The target is a thiol-disulfide isomerase/thioredoxin from Bacillaceae, with the sequence: MELKKVTLEEAKEGIEQKRLYFLYLYGTNCSVCHALLPQVEDVLKDFPQITREKLNVHEIPEAAGAFSVFTIPVLLLYVNGKESIREARFVNIESFRSSLNRIVTLLD

The starting binder is a 116-residue nanobody: QLQLVESGGGLVQAGGSMRLSCAASGTSDILGTGWHRQAPGKQRELVAKINDRGTSYDDSVKGRFTISRDNTKNTVYLQMNSLKVEDTAVYYCAALVFEGYVHDYWGQGTQVTVSS

This is the structural model for those sequences.
Amino acid sequence: MELKKVTLEEAKEGIEQKRLYFLYLYGTNCSVCHALLPQVEDVLKDFPQITREKLNVHEIPEAAGAFSVFTIPVLLLYVNGKESIREARFVNIESFRSSLNRIVTLLD
Amino acid sequence: QLQLVESGGGLVQAGGSMRLSCAASGTSDILGTGWHRQAPGKQRELVAKINDRGTSYDDSVKGRFTISRDNTKNTVYLQMNSLKVEDTAVYYCAALVFEGYVHDYWGQGTQVTVSS
């Protein structure tokens, strides 16, 4: 499944309304972001209950402050509006999968 | 910091019943609690869970096991009925907790042995 590109308002709405909400924070011309995204999409295929969206912080600079983004990419999971996963920089994709599995197993 | 302590395990004959307890000590926002088991040479598997949406069971224990919560004692129970030899395992309680970030905590495990 591809991640839907959203505005800041749409991301805030997702965080507030969804039980499990994933946000991928990336930027224009970010080669690491481009390389990582397919791996994130593959992981999320196993978790259809998680709403997944992406936001370009270069197009929406205020999102960097809103989500405390100091580097990109950043992977965020919110559970009932609360931040539960934050991975940045050197993301270990299998560690991310393991964290999602532990959360979904007890909450879904 | 949250601590989870399992109790209630032991030896029981096939067809028998046993109740496990998972007592949580400490102050934390518990989002969900589950009972897992690990038989020798097998992977750990979730058998029952309880959260704000209710309860859920693995197919292998559905109808025989019941998970419940006593909020006044901060304790989650697993009532196990019609026990089978294949239910023999170490049973672990796990809780998903919000403490600024969401974390999981695990108990030390309690042995359940079902003899034929």

Residues are numbered sequentially along each chain, not by an antibody scheme. The site spans the target's C-terminal helix, a strand carrying Lys82 to Ser84, and a loop bearing Arg19. Binder Leu96 rests against Ile103, Leu106 and Leu107 of the helix, while binder Lys49 and Asn51 hydrogen-bond to the backbone at its end. Binder Asp52 and Asp104 form salt bridges with target Arg19 and Arg102, respectively.

All structures and binding effects here are computed, not measured, and may be mistaken. Each design adds one mutation to the baseline, meaning the best design so far.

With phenylalanine in place of Leu96, in CDR3, predicted engagement of the target wanes. The leucine lies against target Ile103, Leu106 and Leu107, whereas the variant cannot be placed reliably. A rigid aromatic ring may fit this hydrophobic patch less well, and Leu96 stays.

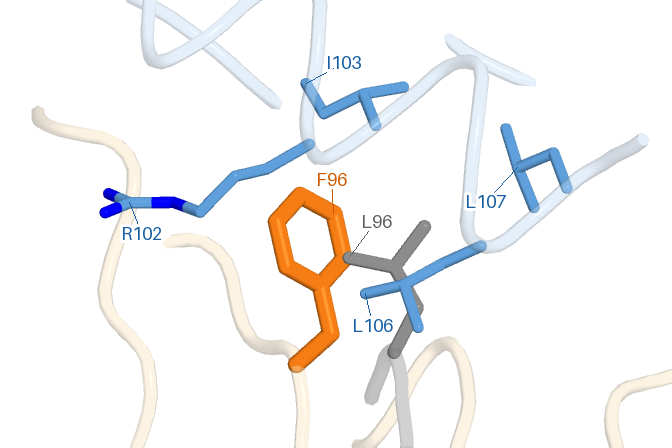
Phenylalanine (orange, new) in place of Leu96 (gray, old), with target Arg102, Ile103, Leu106 and Leu107 in blue. These views use one predicted model apiece and draw its polar contacts as dashes; the discussion ignores those that don't recur across predictions.

Benchmarked against the baseline, the design with arginine in place of Tyr101, in CDR3, ranks higher for predicted binding. Both side chains only graze target Glu83 and Ser84, so no new contact explains the gain, although a positive charge near the glutamate plausibly helps. Arg101 joins the baseline.

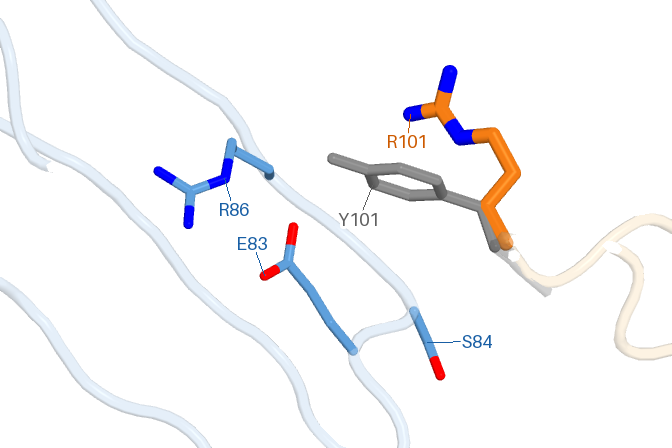
Arginine in place of Tyr101, with target Glu83, Ser84 and Arg86.

Leucine in place of Val102, in CDR3, brings a decline in predicted affinity. The valine sits against target Ser84 and Ile103, but no dependable pose emerges with leucine. Its longer side chain, branching farther from the backbone, may be harder to accommodate. Valine is retained.

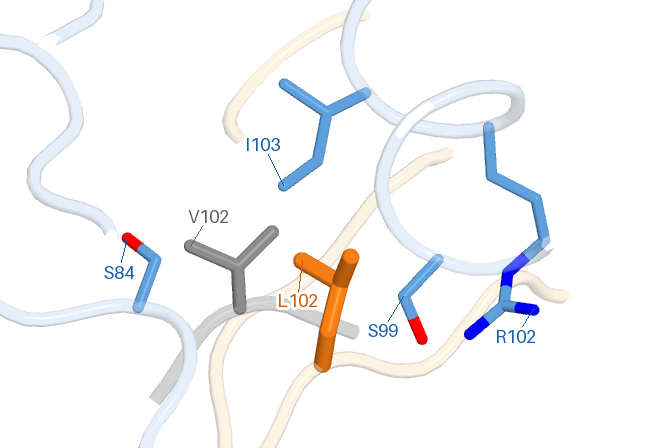
Leucine in place of Val102, with target Ser84, Ser99, Arg102 and Ile103.

Calculations indicate that aspartate in place of Arg53, in CDR2, strongly disfavors complex formation. Arg53 lies against target Arg19 despite their like charges, so an acid might seem a better partner, yet the variant has no well-defined pose. The arginine's packing may matter more than the repulsion, and it is kept.

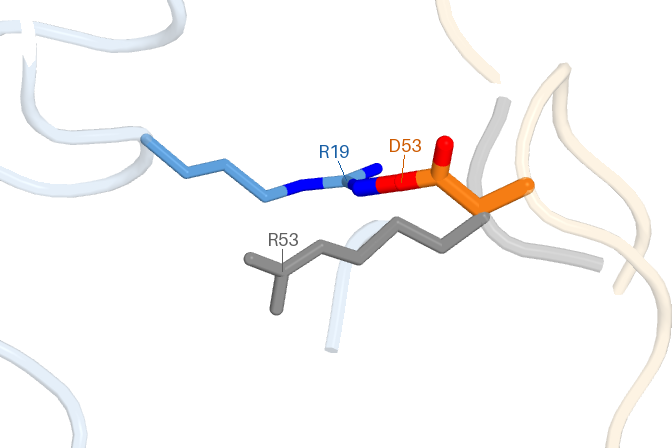
Aspartate in place of Arg53, with target Arg19.

For the design with asparagine in place of Asp29, in CDR1, predicted affinity falls. A salt bridge to target Lys82 gives way to a glancing contact. Because the two side chains are similar in size, the lost charge is the likely cause. Asp29 remains.

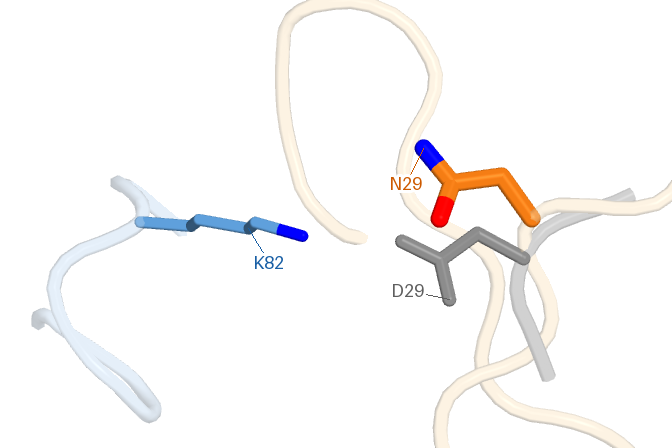
Asparagine in place of Asp29, with target Lys82.

Built from the baseline, the design with isoleucine in place of Val102 is predicted to bind about as strongly. Isoleucine keeps the contacts with target Ser84 and Ile103. Like valine, it branches at the beta carbon, which may explain why it is tolerated better than leucine. The baseline is unchanged.

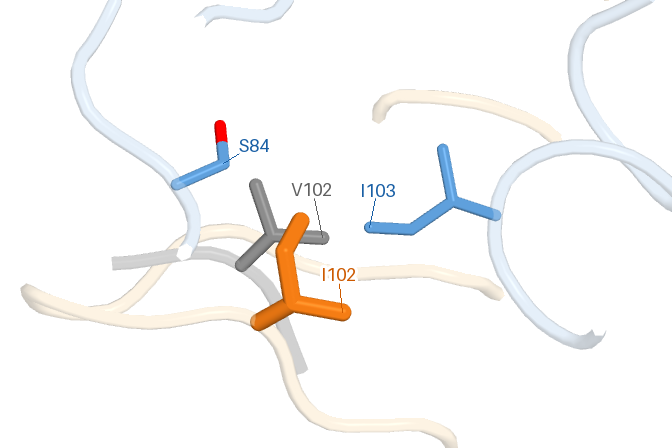
Isoleucine in place of Val102, with target Ser84 and Ile103.

With histidine in place of Gly34, in CDR1, modelled engagement drops sharply. The glycine just reaches target Leu106, and the histidine variant finds no convincing placement. There is probably too little room for a ring here, and the mutation is dropped.

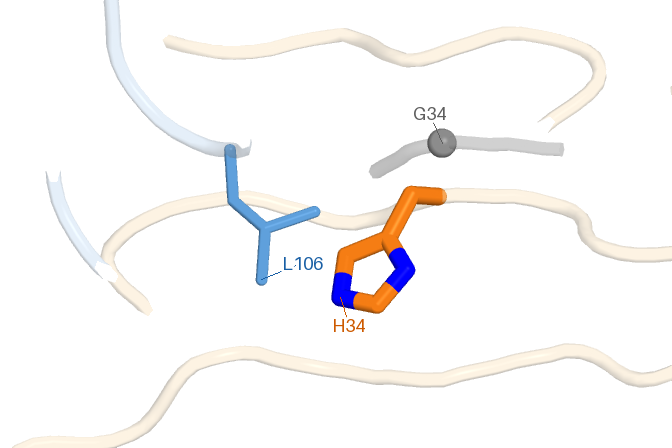
Histidine in place of Gly34, with target Leu106.

Compared with the baseline, the design with alanine in place of Gly32, in CDR1, ranks higher for predicted binding. Glycine only brushes target Leu106 and Leu107, whereas the added methyl group settles against Leu106. Filling this small space appears to outweigh the loss of packing by binder Leu31 and Asn51 against target Leu107. Ala32 is carried forward.

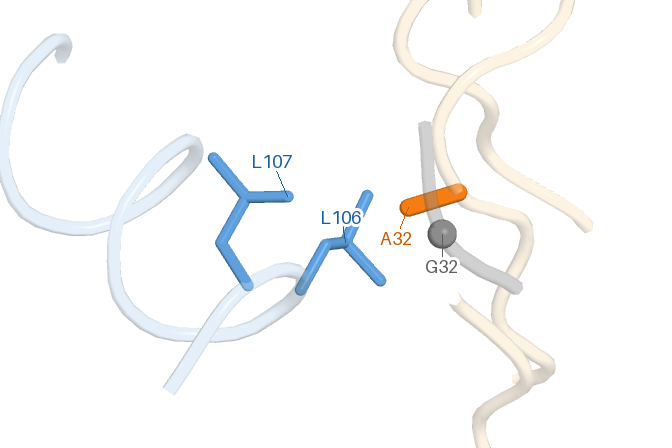
Alanine in place of Gly32, with target Leu106 and Leu107.

Aspartate in place of Arg101 gives a decline in computed affinity. The light contact with target Glu83 disappears, leaving only that with Ser84. Binder Asn51 regains target Leu107, and binder Val102 gains a backbone hydrogen bond with target Ser84 and contact with Ile103. These gains apparently cannot offset an acid near Glu83, and Arg101 stays.

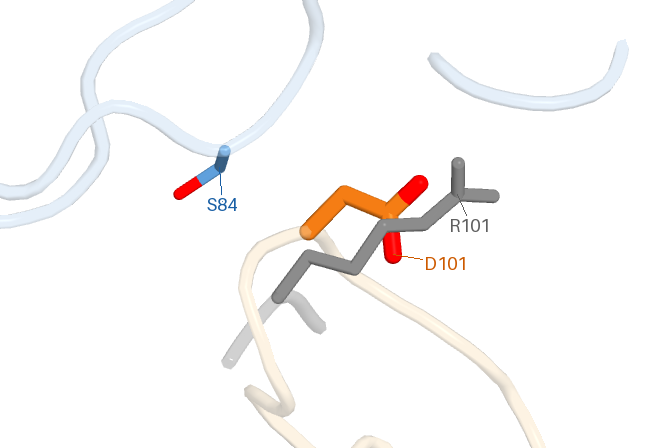
Aspartate in place of Arg101, with target Ser84 and the old binder superposed on the new pose.

Calculations indicate that tyrosine in place of Phe98, in CDR3, favors complex formation. Either ring lies against target Lys82, so the benefit may come through neighboring residues. Binder Arg101 now packs against target Ser84, while binder Val102 meets target Val79 and makes a backbone hydrogen bond to Ser84. Tyr98 enters the baseline.

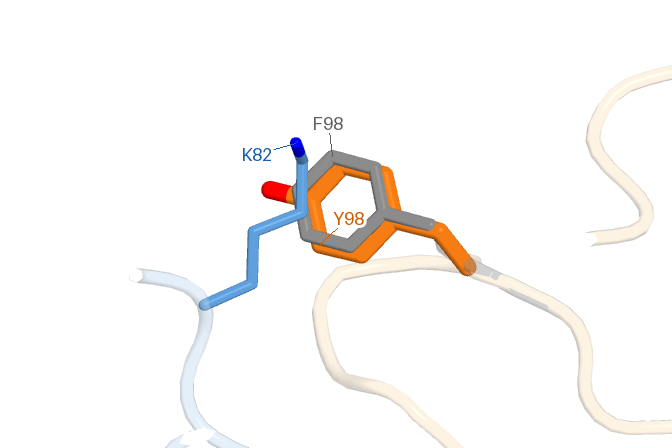
Tyrosine in place of Phe98, with target Lys82.

For the design with valine in place of Ala94, in CDR3, predicted affinity stays about level. The larger side chain turns a marginal contact with target Leu106 into close packing, and binder Leu46 gains contact with target Thr105. The extra packing brings no evident benefit, so Ala94 is kept.

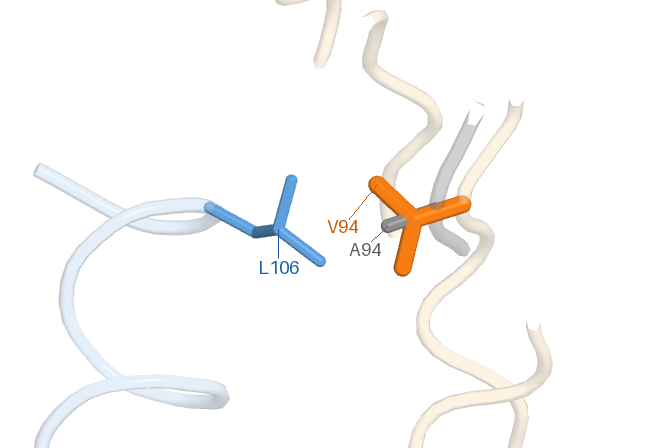
Valine in place of Ala94, with target Leu106.

Derived from the baseline, the design with tyrosine in place of Arg53 is predicted to be a much weaker binder. Tyrosine still lies against target Arg19 and removes the like-charge pairing, while binder Arg101 loses its packing against target Ser84. These changes hardly explain so large a drop. Arg53 is retained.

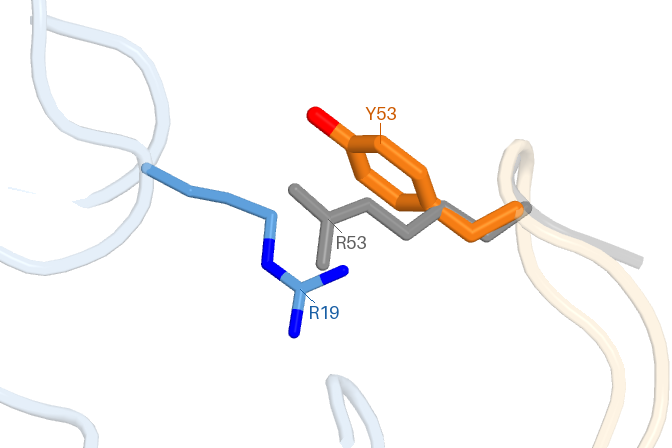
Tyrosine in place of Arg53, with target Arg19.

With histidine in place of Arg101, predicted engagement weakens. In this baseline the arginine rests on target Ser84 and hydrogen-bonds to its backbone, whereas histidine only skims Glu83 and Ser84. Binder Val102 loses target Val79 and rearranges its backbone hydrogen bonds, although binder Asp29 and Asp52 gain polar contacts with target Lys82 and Asn80, respectively. Histidine probably lacks the reach and charge of arginine, which stays.

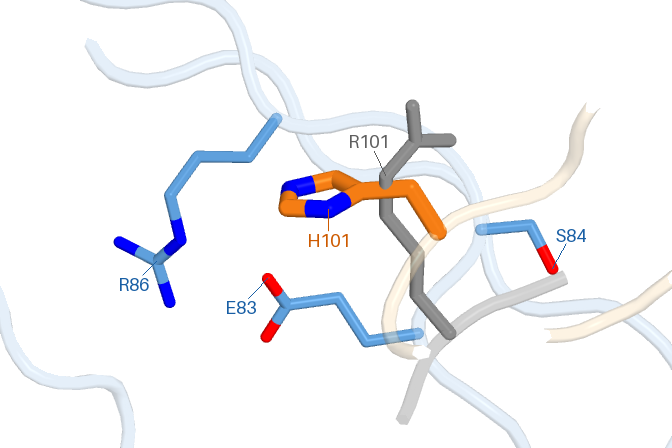
Histidine in place of Arg101, with target Glu83, Ser84 and Arg86.

Set against the baseline, the design with tryptophan in place of Asp52, in CDR2, ranks far lower for predicted binding. The ring contacts target Arg19 but cannot reproduce the salt bridge. Binder Arg53 and Arg101 also lose their packing against target Arg19 and Ser84, though binder Leu46 gains target Thr105. Lost charge and added bulk may both contribute, and the mutation is discarded.

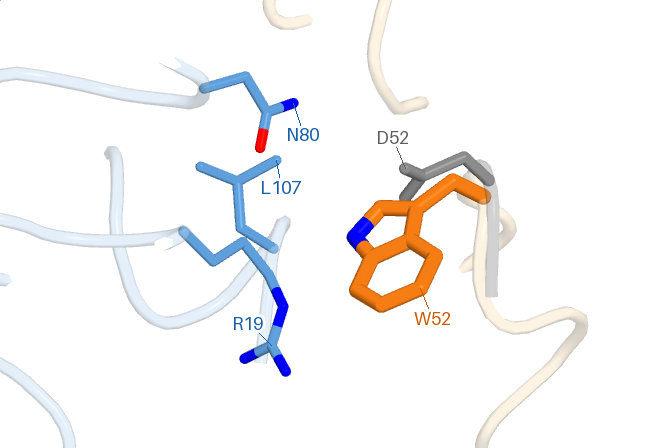
Tryptophan in place of Asp52, with target Arg19, Asn80 and Leu107.

Arginine in place of Val102 produces a steep decline in predicted affinity. Valine contacts target Val79 and Ser84 and hydrogen-bonds through its backbone to Glu83 and Ser84, while arginine finds no lasting partner. The pose shifts, separating binder Arg101 from target Ser84 and binder Trp106 from target Arg102, despite new contacts from binder Asp29, Leu31 and Asn51. A long, charged side chain seems to disrupt the fit along the strand. Val102 remains.

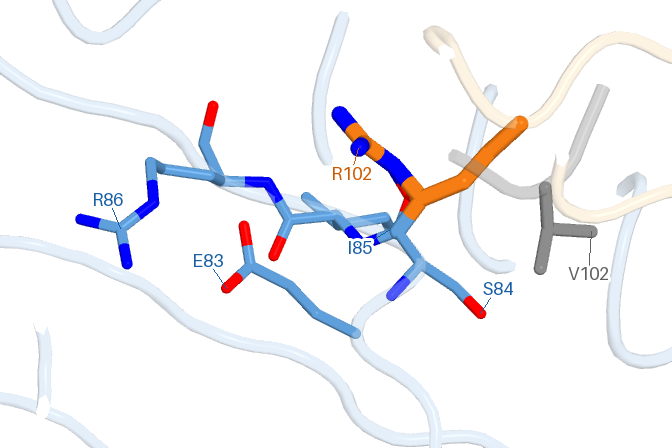
Arginine in place of Val102, with target Glu83 to Arg86 and the old binder superposed on the new pose.

Calculations indicate that isoleucine in place of Ala32 strongly disfavors complex formation. Alanine fits against target Leu106, but the isoleucine variant yields no trustworthy pose. The space seems to suit a methyl group and not a bulky, branched side chain. Ala32 is kept.

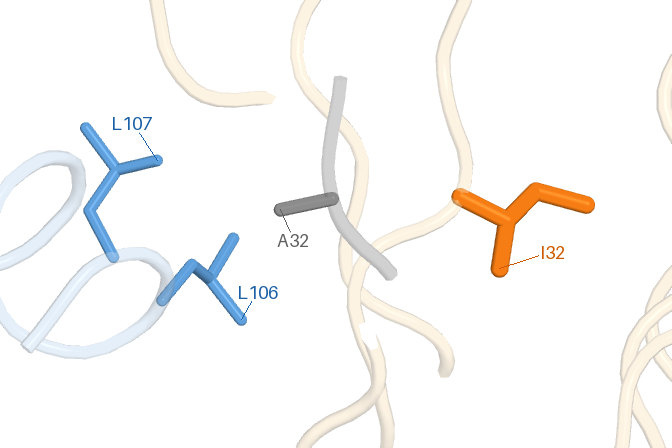
Isoleucine in place of Ala32, with target Leu106 and Leu107 and the variant superposed on the earlier design's pose.

For the design with glycine in place of Val102, expected affinity stays roughly level. Valine's strand contacts vanish and the pose shifts, with the glycine backbone hydrogen-bonding to target Arg102. Binder Leu96 loses target Leu107, and binder Arg101 loses target Ser84. In possible compensation, binder Leu31 meets target Val79 and Leu107, and binder Asp29 pairs with target Lys82. The baseline keeps valine.

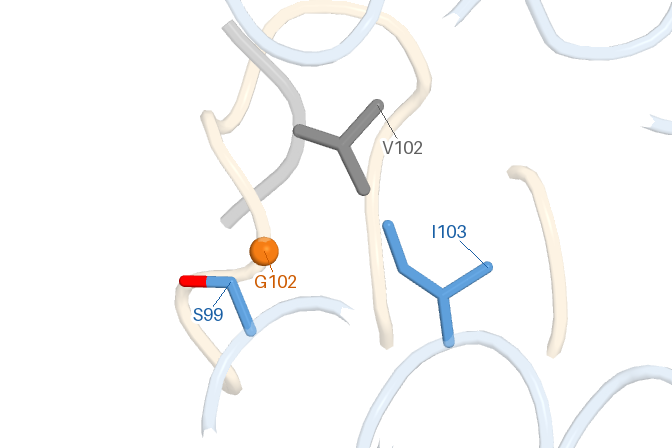
Glycine in place of Val102, with target Ser99 and Ile103 and the old binder superposed on the new pose.

Built from the baseline, the design with threonine in place of His103, in CDR3, is predicted to be the stronger binder. Neither residue touches the target consistently, and binder Arg101 loses its packing against target Ser84, so the contacts do not explain the gain. An effect on loop shape is possible. Thr103 is carried forward.

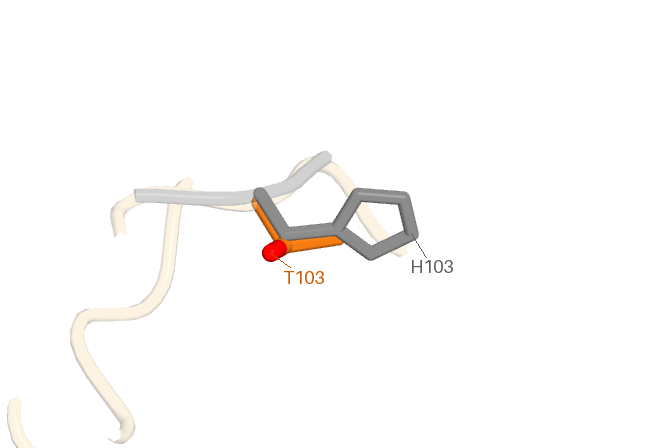
Threonine in place of His103, with no target residue near enough to be drawn.

With serine in place of Asp52, predicted engagement wanes. The salt bridge to target Arg19 dwindles to a faint contact. Since both a small and a large neutral replacement fare worse, the negative charge probably matters here. Asp52 stays.

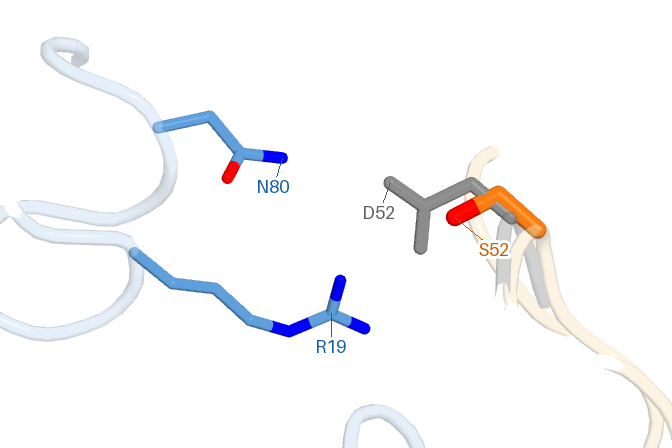
Serine in place of Asp52, with target Arg19 and Asn80.

The best design overall combines Ala32, Tyr98, Arg101 and Thr103. It ranks far above the starting nanobody for predicted binding, and its interface is modelled with confidence. Its sequence is: QLQLVESGGGLVQAGGSMRLSCAASGTSDILATGWHRQAPGKQRELVAKINDRGTSYDDSVKGRFTISRDNTKNTVYLQMNSLKVEDTAVYYCAALVYEGRVTDYWGQGTQVTVSS

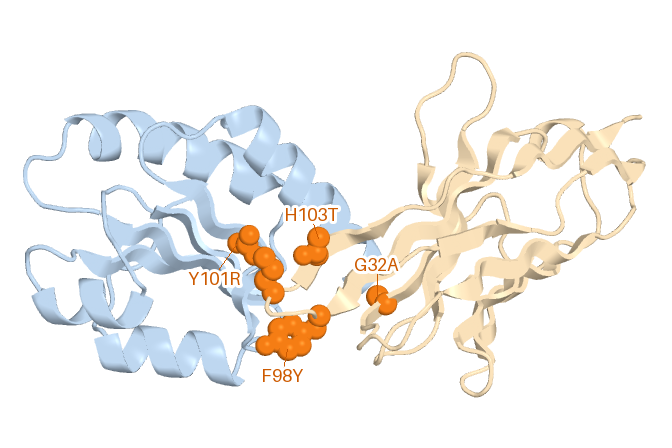
The whole final complex, with the target in pale blue, the binder in pale orange and the side chains that differ from the start as orange spheres.

On the target's helix, the predictions favor closely sized aliphatic side chains: binder Leu96 against target Ile103, Leu106 and Leu107, and binder Ala32 against target Leu106. Binder Lys49 and Asn51 hydrogen-bond to the end of the helix, binder Leu46 meets target Thr105, and binder Asp104 and Trp106 engage target Arg102, although none of these five is tested by mutation.

Along the target's strand, the predictions favor tyrosine at binder position 98, against Lys82, and arginine at 101, which in the final model forms a salt bridge with target Glu83 and a hydrogen bond to the Ser84 backbone. Binder position 102 suits valine or isoleucine, and tolerates glycine in a shifted pose. Beside target Arg19, the preferred binder pair is Asp52 with Arg53, despite the arginine's like charge. Threonine is favored over histidine at binder position 103 without direct contact, and aspartate over asparagine at 29, although its salt bridge comes and goes between models.

The predictions argue against bulky side chains at binder positions 32 and 34, phenylalanine at 96, and leucine or arginine at 102. They also disfavor removing the charges at binder positions 29, 52, 53 and 101, even where the replacement brings new contacts elsewhere.